Design review of a nanobody against a ChsH2 zinc ribbon protein

The target is a ChsH2 rubredoxin-like zinc ribbon domain-containing protein from Nitrososphaerota.

Target sequence, possibly one domain of the protein: MSFESELKKGRFAVGQCTKCNRVSWPPSESCNNCFGEMVQRPVKEPGTIIECSAIDGKAFAMAEFEGVIRILGSIPEKNLEPGHKVKITRCGFDQTPKFTFALI

Starting nanobody, numbered sequentially like the target: QVQLQESGGGLVQAGGSLRLSCAASGSTSGIIGMGWYRQAPGKQRELVAHSFIGIGPIYADSVKGRFTISRDNAKNTVYLQMNSLKPEDTAVYYCNAINWTRAGRFEQYWGQGTQVTVSS

Structure prediction before any mutation:
């Protein structure tokens, strides 16, 4: 299953190694650490805002999931700070992955 | 280091069209957004349009419906199609890129600017 097709269905799936449990995204066919088999599963939430900014009052953030997965997304809420917890409310794929977050 | 080169500016009559281009070179792998600002004489620099990988485009209210931003990620190039130009669109147009650094911060880079002059 490709990560693009999962995103088009609104599902954010990450890769996890069955041997060393390392998580990565996009999913690879084999683990970069131990070359073990990778399986795909839904990302574990919440994520944490690492950095945030805004252009013309429209906020965006880099959020980190599972300590290693960093993705850029838009956020409709105001007054964002690094350290705030987020969930993914929408994801998709249109030429690139697309993500929308909400504060928890 | 990221270098930005604008092109496509010039003189045009009101109601006309121009297409601006901005090509990024150097260490471009961290670029997450590219866009356009403009500055008229005696005015502060203002957002025109911006495009992010992973987020939809952003437009200033004054250009919505007239300007369209697009991006060619393979060429690290952003375009601004400017239609129905008005004298108030006269400004130096600056390319902007937003980079996500390994230090976990957003950084901005700016081009040298290209002049757009709209005559009545």
């Amino acid at each position: 299953m490709s990560f693009e097709s999962e995103l088009k269905k609104g599902r954010f799936a990450v890769g996890q190694c069955t041997k060393c449990n390392r998580v990565s995204w996009p999913p690879s066919e084999s683990c970069n650490n131990c070359f073990g088999e990778m399986v795909q599963r839904p990302v574990k939430e919440p994520g944490t805002i690492i950095e945030c900014s805004a252009i013309d009052g429209k906020a965006f953030a880099m959020a980190e999931f599972e300590g290693v997965i960093r993705i850029l997304g838009s956020i409709p809420e105001k007054n964002l700070e690094p350290g705030h917890k987020v969930k993914i409310t929408r994801c998709g794929f249109d030429q690139t992955p697309k993500f929308t977050f909400a504060l928890i | 280091q990221v270098q930005l080169q604008e092109s496509g500016g010039g003189l045009v009559q009101a109601g006309g069209s121009l297409r601006l281009s901005c090509a990024a070179s150097g260490s471009t792998s961290g670029i997450i957004g590219m866009g356009w600002y403009r500055q008229a004489p005696g005015k502060q620099r203002e957002l025109v349009a911006h495009s992010f990988i992973g987020i939809g485009p952003i437009y200033a209210d004054s250009v919505k419906g007239r300007f369209t931003i697009s991006r060619d990620n393979a060429k690290n190039t952003v375009y601004l199609q400017m239609n129905s130009l008005k004298p108030e669109d006269t400004a130096v147009y600056y390319c902007n890129a937003i980079n996500w650094t390994r230090a976990g911060r957003f950084e901005q880079y700016w081009g040298q600017g290209t002049q757009v002059t709209v005559s009545s």

All structures and outcomes here are computed predictions, and none has been tested by experiment.

1. The first candidate carries I58L in CDR2, where the isoleucine rests against target K58. Predicted affinity is essentially unchanged, so the starting design remains the parent. Leucine meets the same lysine, which suggests that either branching pattern serves this contact.

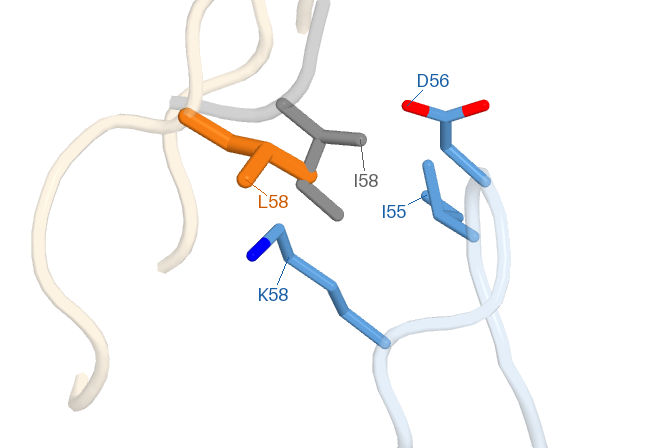
I58L beside target I55, D56 and K58, with the old side chain in gray, the new one in orange and target residues in blue. Throughout, dashed lines are the polar contacts of just the one model drawn; the description keeps to bonds found in a majority of the models.

2. H50P/F106Y alters two loops. H50 in CDR2 touches target I55, while F106 in CDR3 lies across target strand residues E51, C52, S53, F60 and L72. The pair is expected to reduce affinity greatly and is dropped. The nanobody can no longer be placed reliably on the target. Proline may distort the backbone, or the added hydroxyl may fit poorly, but this candidate cannot separate the two.

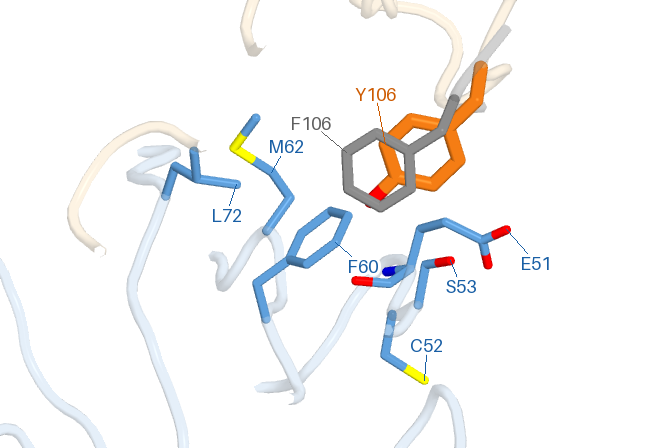
F106Y overlaid on the parent's pose, with target E51, C52, S53, F60, M62 and L72.

3. F106V swaps the CDR3 ring covering target E51 to S53, F60 and L72 for a small branched side chain. It underperforms the parent in silico by a wide margin and is discarded. No dependable binding mode emerges. Valine is hydrophobic too, so the loss probably reflects the missing reach and flat surface of the ring.

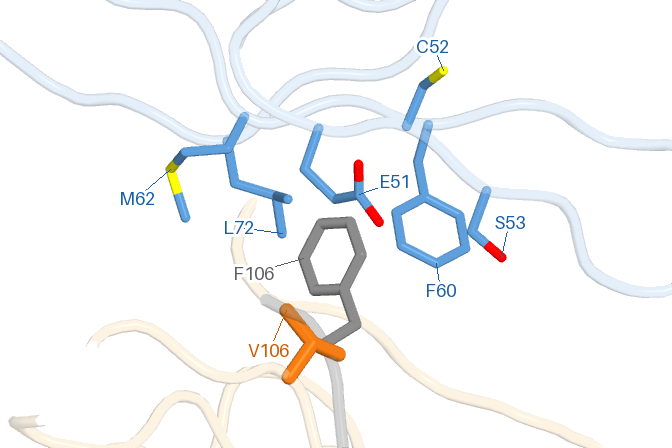
F106V superimposed on the parent's pose, among target E51 to S53, F60, M62 and L72.

4. Y59W/F106Y enlarges a CDR2 residue that has no lasting target contact and adds a hydroxyl to the ring beside target F60 and L72. A large reduction in affinity is expected, and the parent stays. The modelled complex is too uncertain to read. F106Y is shared with candidate 2 and is therefore the suspect, although neither candidate isolates it.

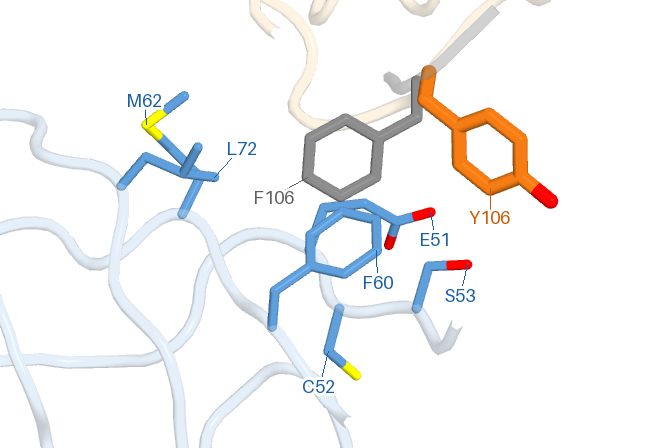
F106Y from this candidate, laid onto the parent's pose near target E51 to S53, F60, M62 and L72.

5. G54N adds a side chain in CDR2, where glycine only grazes target L72, T96, P97, K98 and F99. The mutation is expected to enhance affinity, and this candidate becomes the parent. N54 sits against target L72, hydrogen-bonds to the backbone of target P97 and pairs its own backbone with that of target F99. The backbone of binder I53 also gains a hydrogen bond to target T96. The amide likely satisfies an available backbone group, and replacing glycine may steady the loop.

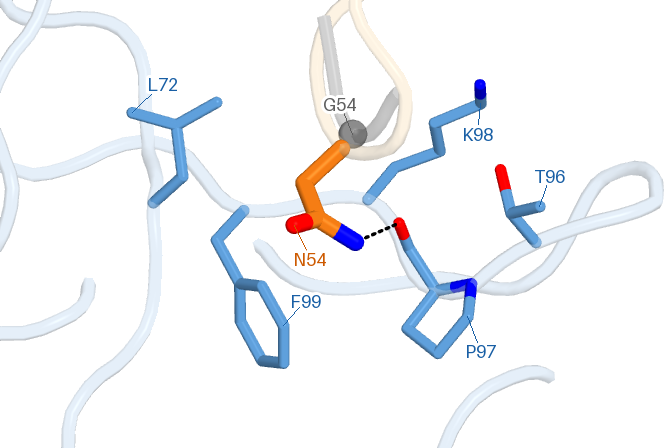
G54N with target L72, T96, P97, K98 and F99.

6. I53V shortens the CDR2 residue whose backbone bonds to target T96. The candidate performs on a par with the parent in silico and is not kept. V53 retains that bond, touches T96 and adds a hydrogen bond from its backbone to target K98. The contacts do not explain why these additions bring no gain.

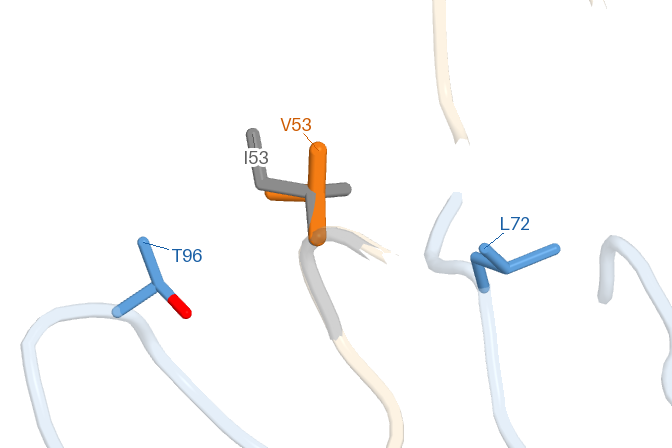
I53V next to target L72 and T96.

7. F52V removes a CDR2 ring that contacts target I55, F60 and L72. Little change in affinity is expected, and F52 stays. Valine only skims target I55 and L72, and the bonds from binder I53 and N54 to target T96, P97 and F99 disappear. Instead, N54 bonds to the backbone of target L72, and binder I58 reaches target I55. These new contacts may offset the losses.

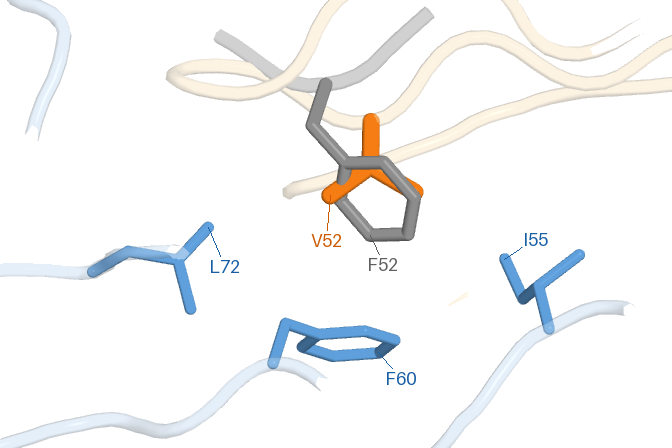
F52V with target I55, F60 and L72.

8. F106Y now comes alone, adding a hydroxyl to the CDR3 ring that spans target E51 to S53, F60 and L72. The candidate underperforms severely in silico and is set aside. Its placement on the target is unreliable. The hydroxyl is thus enough to cause a large loss, plausibly because the site lacks room or a hydrogen-bond partner for it. This could also account for candidates 2 and 4.

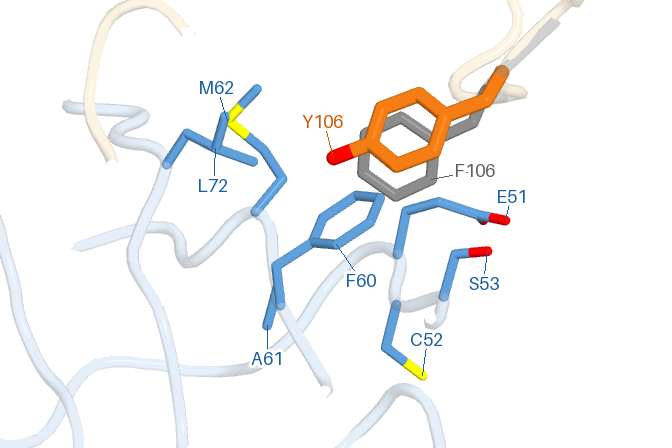
F106Y among target E51 to S53, F60, A61, M62 and L72.

9. F52L/G56D makes two changes in CDR2. F52 lies against target I55, F60 and L72, whereas G56 has no consistent partner. Together they outperform the parent in silico, and both are carried forward. L52 keeps target I55 and F60, and binder I58 gains target I55, although binder I53 loses its bond to target T96. The new aspartate lightly contacts target R90 and K98. Charge attraction may help while leucine preserves the hydrophobic contact, but neither mutation can be credited alone.

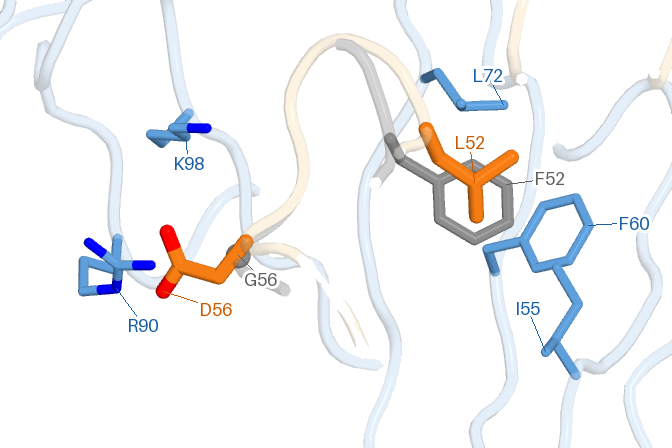
F52L/G56D with target I55, F60, L72, R90 and K98.

10. I32W/N54L changes two neighbors of target L72. I32 touches it from CDR1, and N54 in CDR2 also touches target F99 and bonds to the backbones of P97 and F99. Affinity is expected to fall sharply, so the parent stands. W32 extends to target M62. L54 contacts target I71, L72, P97 and F99 and keeps the backbone pairing, but its side chain cannot bond to P97. That lost bond, the bulk of tryptophan, or both may outweigh the wider contact.

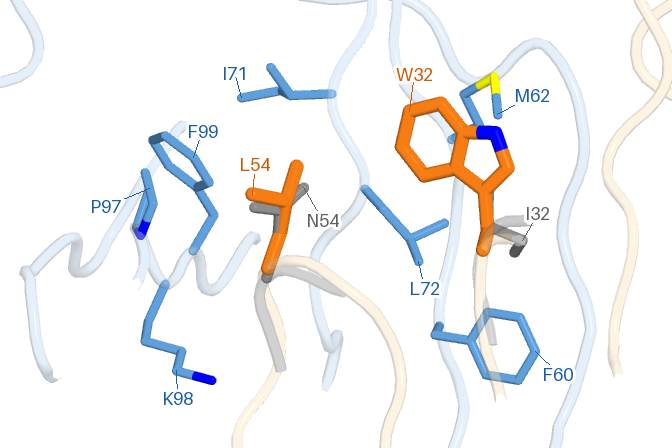
I32W/N54L with target F60, M62, I71, L72 and P97 to F99.

11. L52T/N54H replaces the CDR2 leucine on target I55 and F60, along with the asparagine bonded to target P97 and F99. This candidate underperforms in silico and is not adopted. T52 makes only glancing contact with target I55 and L72. H54 lies against target L72, P97 and F99 and keeps the backbone pairing, but loses the P97 bond. Both the thinner hydrophobic contact and the missing bond are plausible causes.

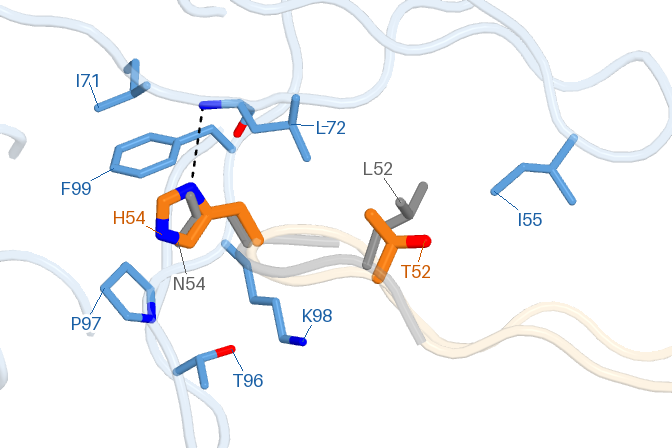
L52T/N54H with target I55, I71, L72 and T96 to F99.

12. I98Y puts an aromatic ring at a CDR3 position that touches target I55. The computed result is level with the parent, which is retained. Y98 hydrogen-bonds to target S53 and contacts target I55 and F60. Binder F106 gains contact with target M62 and a bond from its backbone to target E51. Why this richer interface yields no advantage is unclear.

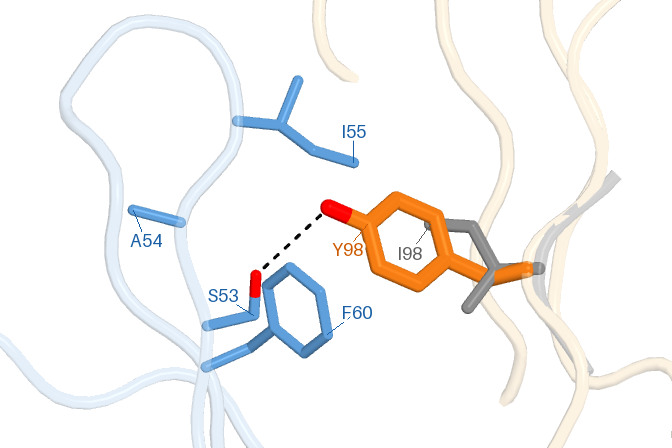
I98Y beside target S53, A54, I55 and F60.

13. I32K introduces a positive charge in CDR1, where isoleucine meets target L72. It is expected to leave affinity about the same and is not carried forward. Lysine just brushes target M62 and L72, while binder I98 picks up target F60. Close hydrophobic contact at position 32 appears dispensable.

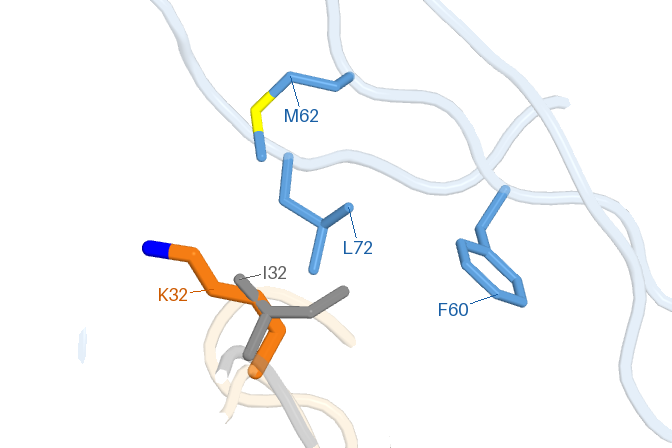
I32K near target F60, M62 and L72.

14. I32D/I58S makes two isoleucines polar, one in CDR1 on target L72 and one in CDR2 on target I55 and K58. The pair is expected to reduce affinity substantially and is dropped. The prediction offers no trustworthy arrangement of the complex. Aspartate may hold its charge nearer the hydrophobic surface than the long lysine does, and serine may give up useful packing. Their separate effects are unknown.

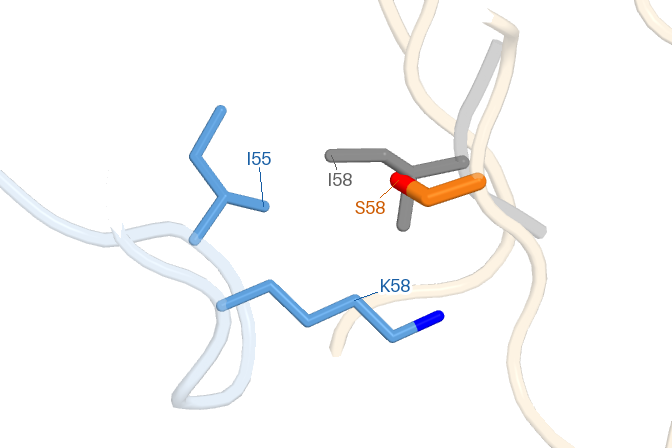
I58S with target I55 and K58.

15. N54Q/W100F lengthens the CDR2 amide that bonds to target P97 and shrinks the CDR3 ring on target I50, E51 and M62. The candidate outperforms the parent in silico and replaces it. Q54 bonds to the backbone of target L72 instead, contacts L72, P97 and F99, and keeps the backbone pairing with F99. F100 lies on target I50, M62 and R70. Binder F106 gains target M62 and a bond from its backbone to target E51, while binder I98 leaves target I55. Glutamine may combine broader packing with hydrogen bonding, and the smaller ring may let CDR3 settle, but the gain belongs to the pair.

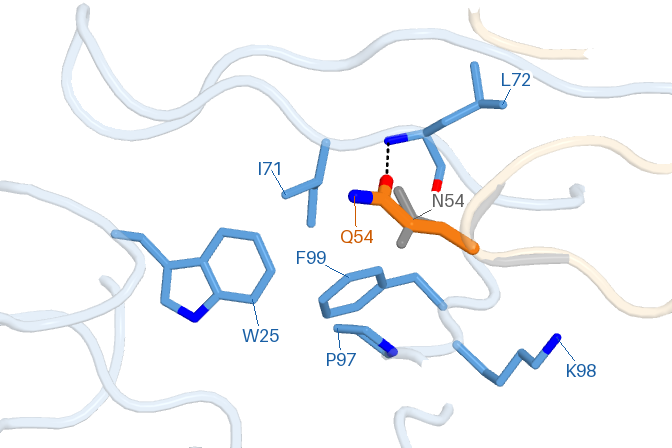
N54Q with target W25, I71, L72 and P97 to F99.

16. F106V is applied to the new parent, where F106 covers target E51 to S53, F60, M62 and L72 and bonds through its backbone to E51. A steep reduction in affinity is expected, and phenylalanine stays. Valine retains only a faint contact with target S53. Binder F100 shifts from target I50 and R70 to E51 and F60, binder I98 regains target I55, and binder D56 loses a salt bridge to target K98. The neighboring residues apparently cannot make up for the missing ring.

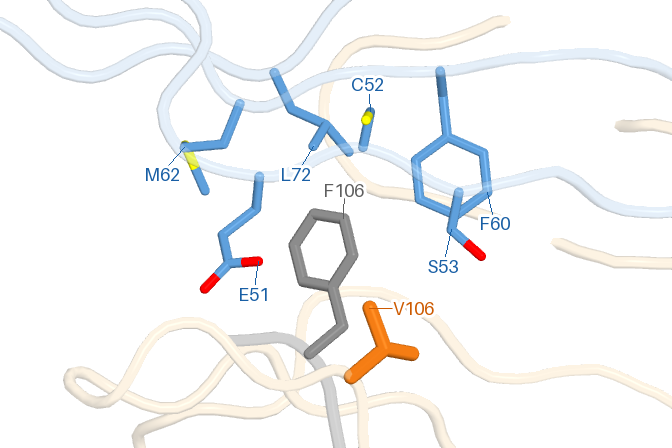
F106V among target E51, C52, S53, F60, M62 and L72.

17. R105Q removes a positive charge from a CDR3 residue in marginal contact with target E51. Expected affinity hardly moves, and the parent keeps R105. Glutamine touches E51 just as lightly, suggesting that the opposite charges contribute little here.

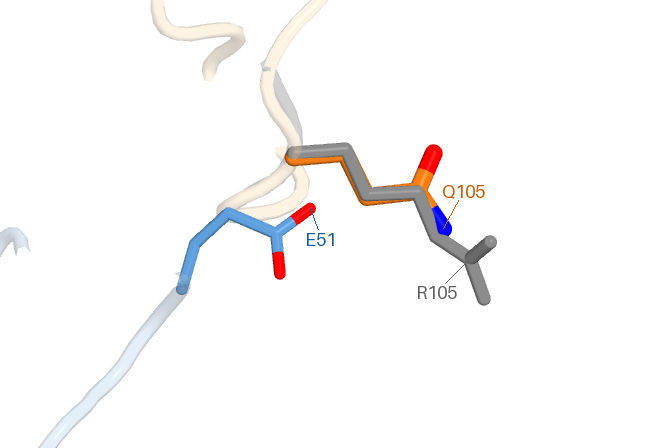
R105Q next to target E51.

The best design overall is candidate 15, which carries F52L/G54Q/G56D/W100F relative to the starting nanobody and far outperforms it in silico, with a confidently predicted interface.

Final sequence: QVQLQESGGGLVQAGGSLRLSCAASGSTSGIIGMGWYRQAPGKQRELVAHSLIQIDPIYADSVKGRFTISRDNAKNTVYLQMNSLKPEDTAVYYCNAINFTRAGRFEQYWGQGTQVTVSS

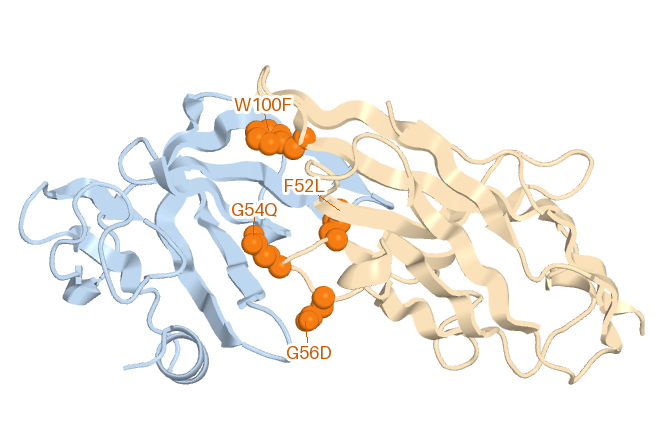
The final complex, with the target in pale blue, the nanobody in pale orange and side chains that differ from the start as orange spheres.

The predictions favor a binder that covers the hydrophobic strand surface around target I55, F60, M62 and L72 and hydrogen-bonds to the backbone beside it. The clearest preference is for phenylalanine at binder position 106, where valine and tyrosine are each very costly. At position 54 they favor an amide, asparagine or glutamine, whose side chain bonds to the target backbone while its main chain pairs with target F99.

Around these anchors, the favored design places binder L47, H50, L52 and I58 against target I55, and binder I55 against target F60 and L72 to S74. It also has an aromatic ring at position 100 on target I50 and M62, and an aspartate at 56 paired with target K98. The benefits of L52, D56 and F100 are seen only in paired mutations.

Besides replacing F106, the predictions disfavor leucine or histidine at 54, tryptophan or aspartate at 32, threonine at 52 and serine at 58, though all of these appear only in pairs. Single mutations tried at binder positions 32, 52, 53, 58, 98 and 105 make little difference, even when they add contacts, so extra contact alone is a poor guide to predicted affinity.